A Helical Minibinder on a Metallopeptidase Surface, Residue by Residue

Target, a metallopeptidase family protein from Microbacteriaceae (possibly one domain of it): MNTRRDLFEATVRASADYLVDLWPHELASLTIDVLPMPDQPEQVEGVARWRVVPSRMRVVLFRIPIERMSRLHRDDDWHRRLMVESCVFRAVGELIGKDPWELAPDRFRHG
Starting binder, a 79-residue minibinder: SEKEVKKLRKEILKMLEEILSGFPVSPNIFFILMDIKREAHENKNNEEKLKKLLKLLERVRRYLEKLKKEEEEEEEEEQ

The predicted pose of the binder on its target:
């Protein structure tokens, strides 16, 4: 049992549910899959963190590249949840053409 | 080209510095900025990716400018 992997998947689900509640018509067909790594690694530079497939309303998140983003100074549950949530918002935003702060405004206001 | 990617990387780093020195940023925005910095390094020779990162960074700055303007209007109303 890996609580870090469980936290990742739970955060993806919660973030996706949050967005679908805000955008029920735009995201009605949203599918989010989680894979460990991309099938084909980048030839020159870093590995992709996600891929969007607009024709199928699909996001594929790559867990290991996203977890490597935890090079922030603090590596606790709160920062890991924030990191995963940020990736979901960015990937779904890319899918439907919205910036993350347009997609989830209450999550981007300071204070 | 090598010349274009160098220009793009320099512009990205310059704008990151300007944003971080000029605006208060929420944790969510700070994370996006740090990820842009990391992605620019990891994709240092990928012109297409660097162009996308610069455009995202410009949109972040525009959003932060909007928030700053809203805060200034709120402060004026309190006076």
């Amino acid at each position: 049992m890996n609580t870090r992997r469980d936290l990742f998947e739970a955060t993806v689900r919660a973030s996706a549910d949050y967005l679908v509640d805000l955008w029920p018509h735009e995201l009605a067909s949203l599918t989010i899959d989680v894979l460990p790594m991309p099938d084909q690694p980048e030839q020159v530079e870093g590995v992709a963190r996600w891929r969007v497939v607009p024709s199928r309303m699909r996001v594929v998140l790559f867990r290991i590249p996203i977890e490597r983003m935890s090079r922030l100074h603090r590596d606790d549950d709160w920062h890991r949840r924030l990191m995963v949530e940020s990736c979901v918002f960015r990937a779904v935003g890319e899918l439907i053409g919205k910036d993350p702060w347009e997609l989830a405004p209450d999550r981007f206001r300071h204070g | 080209s090598e010349k274009e990617v160098k220009k793009l990387r320099k512009e990205i780093l310059k704008m990151l510095e300007e944003i971080l020195s000029g605006f208060p940023v929420s944790p969510n925005i700070f994370f996006i900025l740090m990820d842009i910095k990391r992605e620019a390094h990891e994709n240092k020779n990928n012109e297409e990716k660097l162009k996308k990162l610069l455009k995202l960074l410009e949109r972040v700055r525009r959003y932060l400018e909007k928030l700053k303007k809203e805060e200034e209007e709120e402060e004026e109303e309190e006076q």

The structures and the outcomes below are all computed, read from a model's own view of the interface; nothing here was measured.

The target site had three kinds of surface. One was greasy and aromatic, with W101 and F108 at one end and M69, L72, W78, L82 and M83 along the target's helices. The second was positively charged, with R49 and R90 the arginines to watch. The third was a single acidic spot, D99, close to W101.

The starting binder met this site with its second and third helices and the loop before the second. On helix 2, I29 and I32 packed against F108, with I29 also on W101 and I32 on P100. F31 sat on M83, and D35 and E39 each formed salt bridges with the target's R49 and R90. The binder's R38 lay near R49, positive facing positive. On helix 3, R59 paired with D99 and packed on W101, V60 packed on W101, and Y63 covered W101 and F108. In the loop, the S26 side chain hydrogen-bonded to the backbone of F108.

The starting binder was the first baseline. A variant replaced it only if predicted to bind better; otherwise its mutations were dropped and the next variant began from the same baseline. Try to guess each result from the mutation alone.

The first variant carried E39→D + R59→G, one change on each binding helix. It likely made the binder, relative to the baseline, a looser binder. Before, E39 bridged the target's R49 and R90, and R59 paired with D99 while packing on W101. Afterwards D39 held only R49, and G59 hardly met W101. Glycine has no side chain to offer, so the lost charge opposite D99 probably mattered, though the two mutations were not separated.

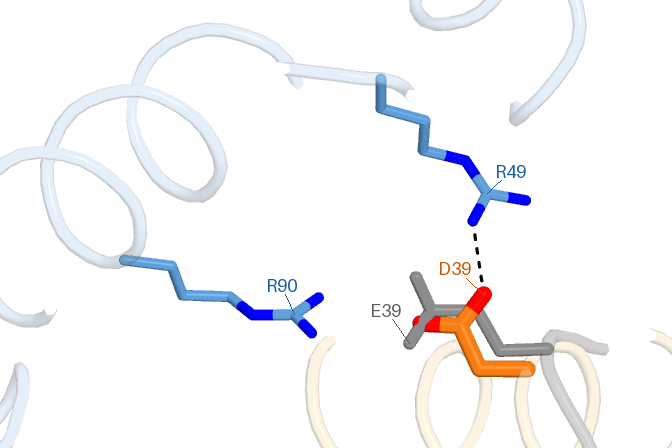
The E39→D mutation, with the old side chain in gray, the new one in orange, and target residues R49 and R90 in blue. Here and below, any dashes link polar atoms that lie close in one sampled model; the description keeps to bonds found in a majority of the models.

The second variant carried S26→P + D35→Q + L56→E. With these three, the binder was predicted to grip the target better, and it became the new baseline. P26 gave up the serine's hydrogen bond to the F108 backbone. Q35 lost the aspartate's salt bridges to R49 and R90, but packed on M69, M83 and R90 and hydrogen-bonded to R90 and to the backbone of M83. On helix 3, L56 had made little contact, whereas E56 formed a salt bridge with R90. A negative charge beside an arginine is a plausible source of the gain, but the three mutations arrived together and none can claim it alone.

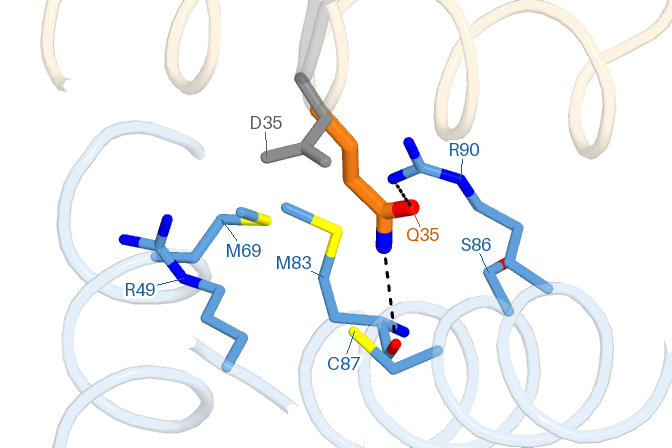
The D35→Q mutation, shown with target residues R49, M69, M83, S86, C87 and R90.

Next came I29→L + R38→E, both on helix 2. The variant's engagement with the target likely intensified, and it too became the baseline. L29 packed on W101 and F108 just as I29 had. R38 had been resting on L72; E38 touched both M69 and L72. In the loop, P24 gained a backbone hydrogen bond to H110 and packed on it, and P26 packed on F108. N43 lost its hydrogen bond to the V47 backbone. Replacing a positive side chain with a negative one in the neighborhood of R49 may have helped, although E38 formed no salt bridge there and the effect of L29 was not isolated.

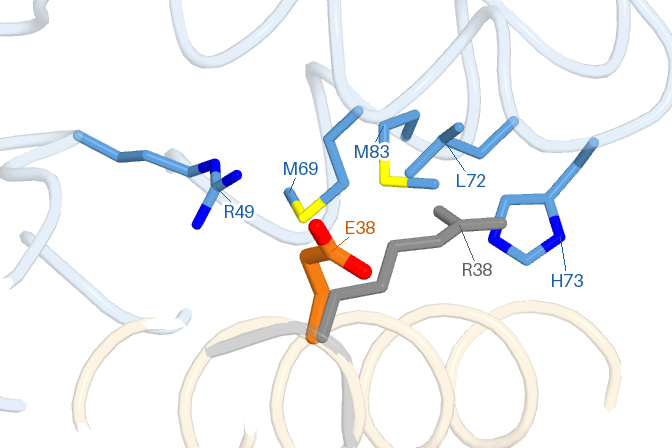
The R38→E mutation, shown with target residues R49, M69, L72, H73 and M83.

Then P27→M + I36→V + E71→K was tried, two mutations on helix 2 and one far along helix 3. So, the variant versus the baseline: they were predicted to bind the same. M27 still packed on W78, as P27 had. Position 36 brushed R90 before and after, and position 71 went from slight contact with H110 to none. P24 no longer packed on H110. Methionine is also nonpolar, which may be why it could stand in for proline against W78.

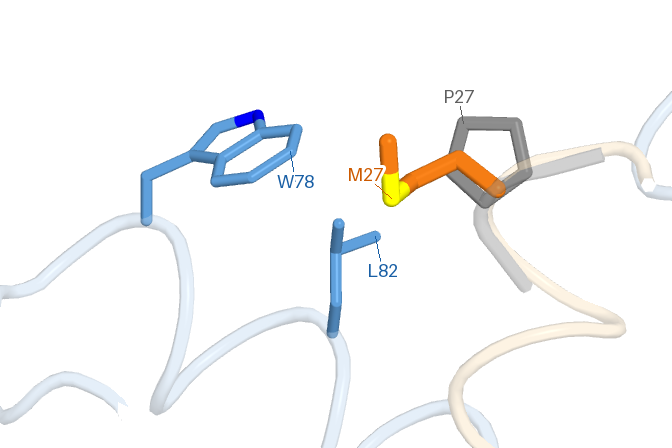
The P27→M mutation, shown with target residues W78 and L82.

The next pair was L29→I + E39→Q. Variant vs. the baseline (predicted binding): advantage to the baseline. I29 kept the leucine's contacts with W101 and F108, while Q39 exchanged the salt bridge to R90 for a hydrogen bond. The loop also came away, with P24 losing H110 and P26 losing F108. Glutamine carries no charge, so a weaker hold on R90 is a reasonable inference, but returning to isoleucine may have contributed as well.

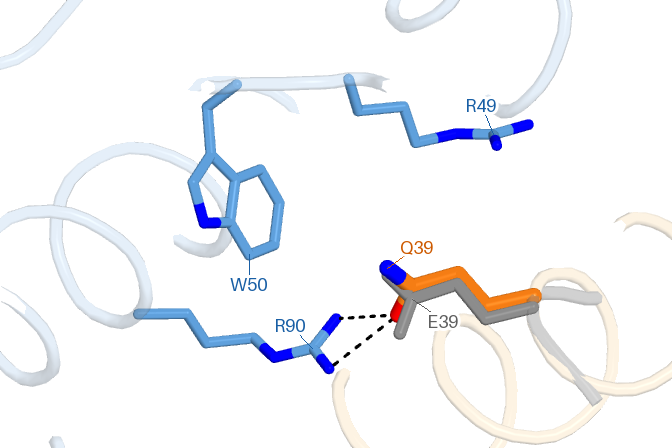
The E39→Q mutation, shown with target residues R49, W50 and R90.

Three polar positions changed together in Q35→N + E39→R + E56→D. Bearing these, the binder was expected to bind the target far less strongly. N35 kept M69 and a hydrogen bond to R90 but lost its contacts with M83. R39 gave up the salt bridge to R90 and sat near R49, and D56 scarcely reached R90. E38 did pick up a salt bridge with R49, which evidently was not enough. The clearest suspect is R39, a positive charge placed among the target's arginines, though all three mutations weakened contacts.

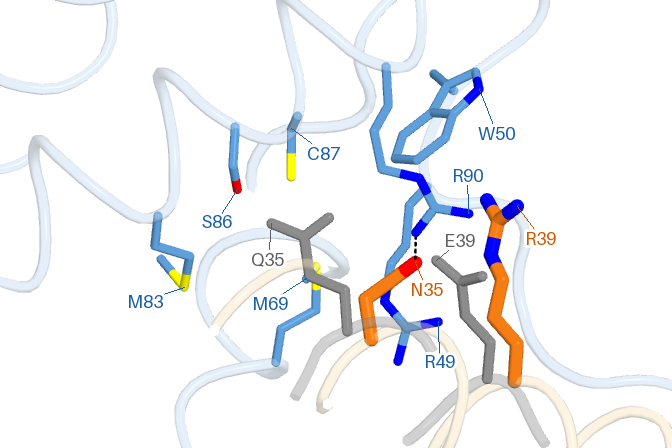
The Q35→N and E39→R mutations, shown with target residues R49, W50, M69, M83, S86, C87 and R90.

The next variant combined P27→H + L29→I + E56→I. It likely made the binder, relative to the baseline, a looser one. H27 still packed on W78, and I29 still packed on W101 and F108. I56 lost the salt bridge to R90, and P24 and P26 again let go of H110 and F108. New contacts appeared from F30 and F31 to H73 and from E38 to R49. An uncharged isoleucine cannot pair with R90, which fits the loss, but the other two mutations remain possible contributors.

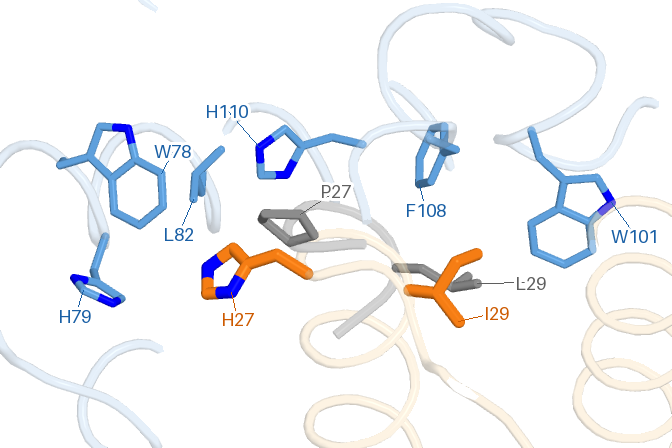
The P27→H and L29→I mutations, shown with target residues W78, H79, L82, W101, F108 and H110.

Helix 3 was the subject of V60→F + L67→I. With this pair, the binder was predicted to grip the target much worse. F60 still packed on W101, and L67, which had lightly touched F108, R109 and H110, lost steady contact as isoleucine. Elsewhere, P24 lost its hydrogen bond to H110, N28 its packing on R107 and F31 its packing on W78, while the binder's K52 gained a salt bridge with E94. Phenylalanine is much larger than valine, so crowding beside W101 is a fair guess, though the list of contacts does not show it.

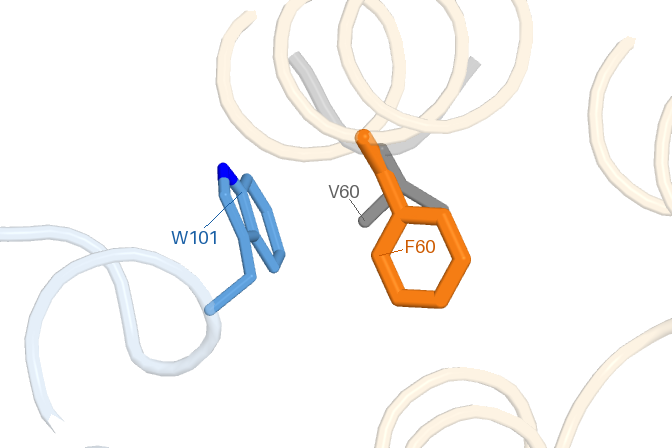
The V60→F mutation, shown with target residue W101.

Q35→G + Y63→F removed polar groups from both helices. The variant's engagement with the target likely remained steady. Q35 had packed on M69, M83 and R90 and made two hydrogen bonds; G35 only grazed those residues. F63 kept the packing on W101 and F108 but lost the tyrosine's hydrogen bond to the F108 backbone. Because phenylalanine keeps the aromatic ring, that packing probably counts for more than the hydroxyl. Why losing so much at position 35 cost nothing is not explained by the contacts.

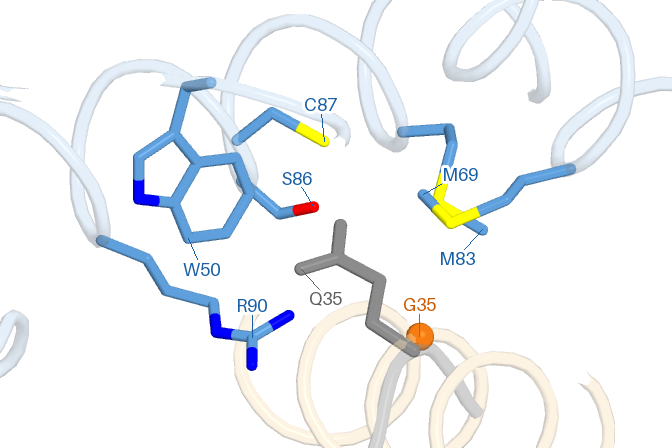
The Q35→G mutation, shown with target residues W50, M69, M83, S86, C87 and R90.

Next came L29→N + E38→D + V60→Y. So, the variant versus the baseline: the variant was predicted to bind far weaker. L29 had packed on W101 and F108, but N29 made only slight contact with F108. D38 kept M69, lost L72 and gained a hydrogen bond to H73. Y60 still packed on W101. A polar asparagine is a poor match for two aromatic residues, which likely accounts for part of the loss, though the large ring at position 60 may have added to it.

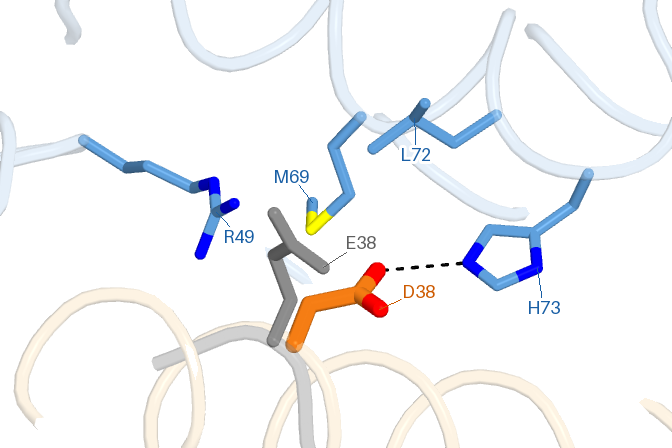
The E38→D mutation, shown with target residues R49, M69, L72 and H73.

P26→L + Y63→R altered the loop and helix 3. Variant vs. the baseline (predicted binding): a large advantage to the baseline. P26 had packed on F108, R109 and H110, and L26 kept only F108. R63 still packed on W101 but lost both the packing on F108 and the hydrogen bond to its backbone. P24 let go of H110, and N28 lost its hydrogen bond to the R107 backbone. Losing the aromatic ring at position 63 is a likely cause, with the share owed to L26 unknown.

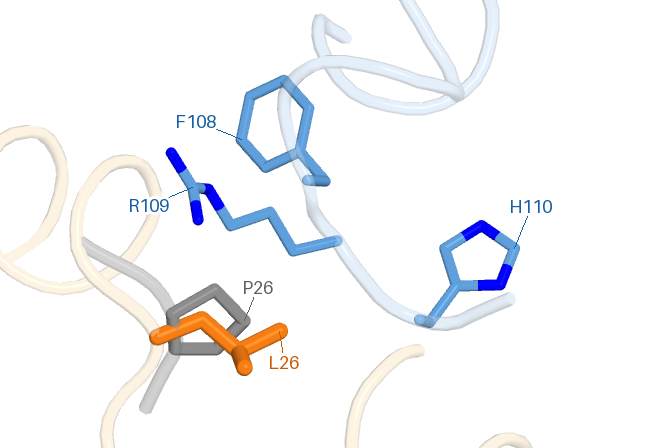
The P26→L mutation, shown with target residues F108, R109 and H110.

With N28→F + F31→L, two neighbors on helix 2 changed character. Bearing them, the binder was predicted to bind the target with unchanged strength. N28 had been rich in hydrogen bonds, to E85, S86 and the R107 backbone. F28 replaced them with broad packing on L82, E85, S86, F89, R107 and F108. L31 kept L82 and M83 but gave up W78 and H79. The new greasy contact probably offset the lost hydrogen bonds.

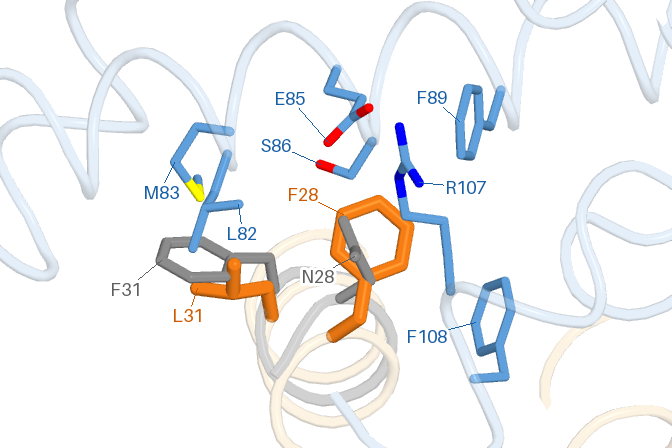
The N28→F and F31→L mutations, shown with target residues L82, M83, E85, S86, F89, R107 and F108.

M34→T + E38→W + Y63→I followed. Together they likely made the binder, relative to the baseline, a looser binder. T34 lost most of the methionine's packing on H73. W38 packed on M69 and L72, as E38 had. I63 kept W101 but lost F108 altogether, both the packing and the hydrogen bond. Isoleucine has no aromatic ring, so position 63 is again a likely contributor, but not a proven one.

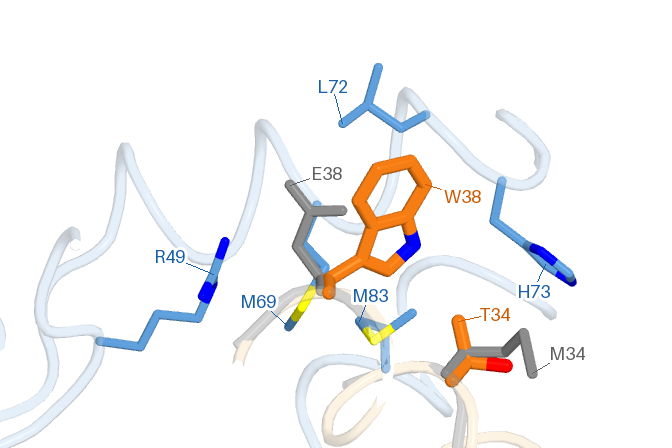
The E38→W and M34→T mutations, shown with target residues R49, M69, L72, H73 and M83.

At the far end of helix 2, the mutations were E42→Y + N43→D. With them, the binder was predicted to grip the target about the same. E42 had packed on V47 and formed a salt bridge with R49, while Y42 made only light contact. D43 took over the salt bridge to R49, packed on G46 and hydrogen-bonded to the V47 backbone. One acid had probably replaced another as the arginine's partner.

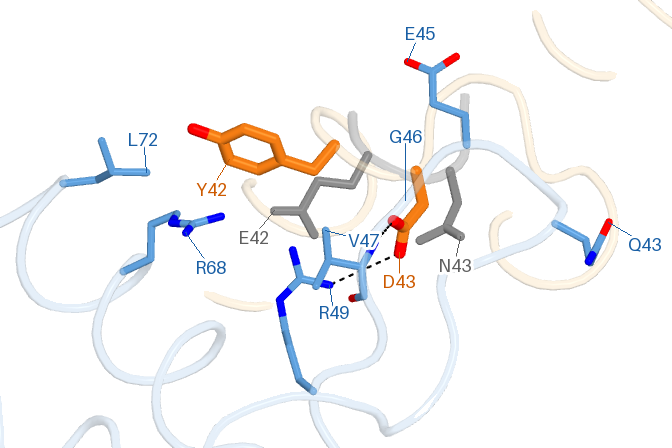
The N43→D and E42→Y mutations, shown with target residues Q43, E45, G46, V47, R49, R68 and L72.

E42→H + R59→K tested the same position alongside one on helix 3. The variant's engagement with the target likely remained steady. H42 lost the salt bridge to R49, but E39 gained one. K59 kept the salt bridge with D99 and the packing on W101. Lysine carries the same positive charge as arginine, which would explain why the swap was tolerated.

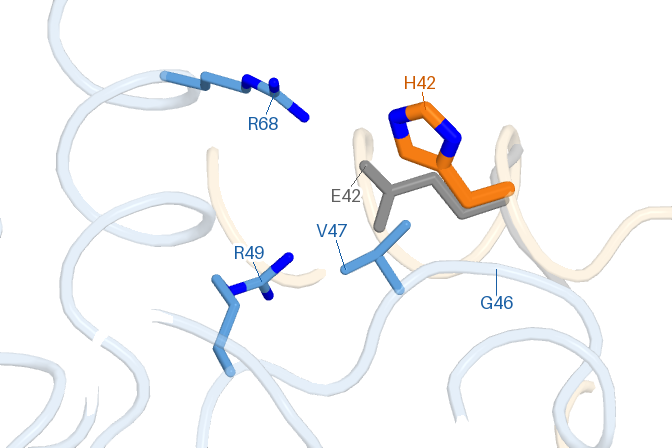
The E42→H mutation, shown with target residues G46, V47, R49 and R68.

The next variant held I32→V + E42→D + R59→E. So, the variant versus the baseline: the variant was predicted to bind far weaker. The binder settled in a different pose. V32 packed on R68 instead of R90, P100 and F108, D42 had no steady contact, and E59 lay against P36 and I64, far from its old partner D99. A negative residue at position 59 would face the negative D99, which may have disfavored the original pose, but with three mutations and a shifted binder the cause cannot be pinned down.

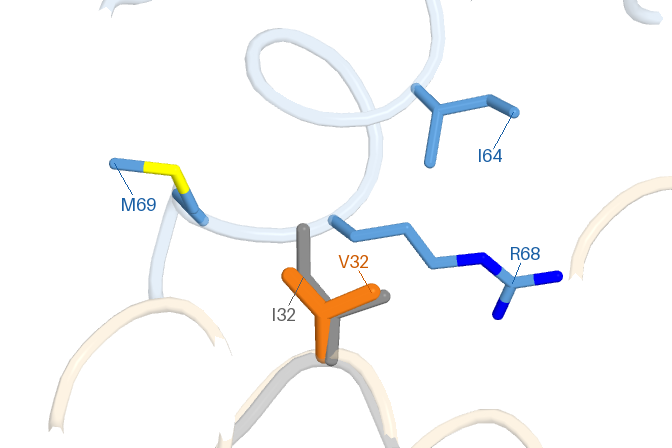
The I32→V mutation, with the old binder laid onto the new pose and target residues I64, R68 and M69 drawn.

E42→K + L67→I reversed a charge on helix 2 and repeated an earlier helix 3 mutation. Variant vs. the baseline (predicted binding): a tie. K42 lost R49 and V47 and packed on G46, while E39 gained a salt bridge with R49. I67 packed on R109. As with histidine at position 42, E39 probably made up for the lost acid. The tie also makes L67→I a less likely culprit in its earlier pairing with V60→F.

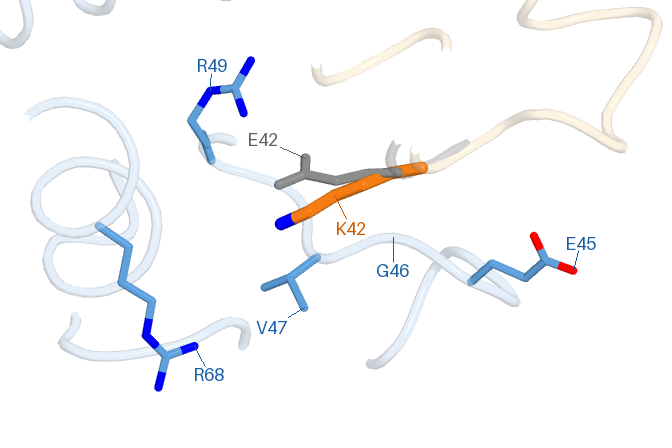
The E42→K mutation, shown with target residues E45, G46, V47, R49 and R68.

M34→K + E39→D returned to the middle of helix 2. Bearing these, the binder was predicted to bind the target with unchanged strength. K34 kept its packing on H73 and added a hydrogen bond to H79. D39 formed salt bridges with both R49 and R90, where E39 had held only R90. Aspartate keeps the negative charge, so it is a sensible substitute here.

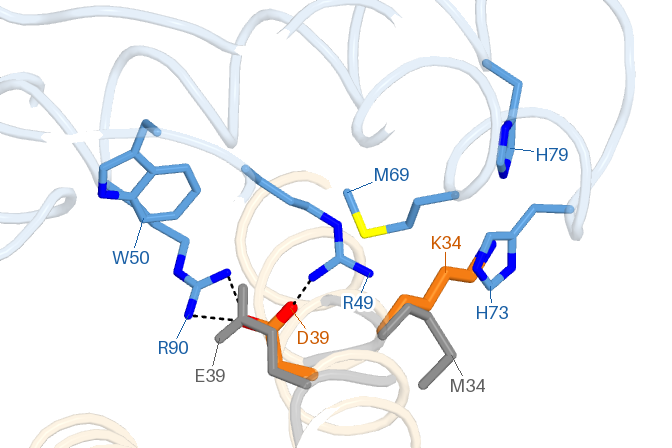
The E39→D and M34→K mutations, shown with target residues R49, W50, M69, H73, H79 and R90.

The overall best was therefore the baseline set by I29→L + R38→E, which also carried S26→P + D35→Q + L56→E. It was predicted to bind far better than the starting binder, with a confident modelled interface.

Best design: SEKEVKKLRKEILKMLEEILSGFPVPPNLFFILMQIKEEAHENKNNEEKLKKLLKELERVRRYLEKLKKEEEEEEEEEQ

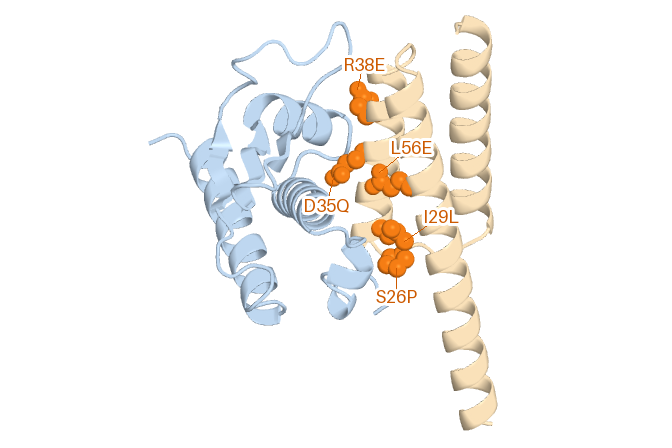
The whole final complex, with the target in pale blue, the binder in pale orange, and the side chains that differ from the start as orange spheres.

What does this target want from a binder? At W101 and F108, the predictions favor a greasy side chain at binder position 29 and an aromatic one at 63. Leucine served well at 29; isoleucine appeared only in weaker company, and asparagine in a much weaker variant. At 63, phenylalanine could replace tyrosine, while isoleucine and arginine both came with losses. Position 60 is best kept as small as valine, since both variants with a large ring there fell far behind.

Around R49 and R90, the predictions favor negative charge. Position 39 should stay acidic, with aspartate a possible alternative to glutamate, and glutamate at 56 gives R90 a second partner. Position 42 is forgiving as long as another acid can reach R49. Opposite D99, position 59 wants a positive charge, from arginine or lysine.

Positions 27, 28, 31 and 34 accepted some substitutions that kept or replaced packing, and position 35 tolerated even glycine, so its many contacts are a poor guide to its worth. The things to avoid are a positive residue at 39, a negative or missing side chain at 59, and a polar one at 29. Most of these mutations were made in company, so each lesson is a strong hint to test singly rather than a settled rule.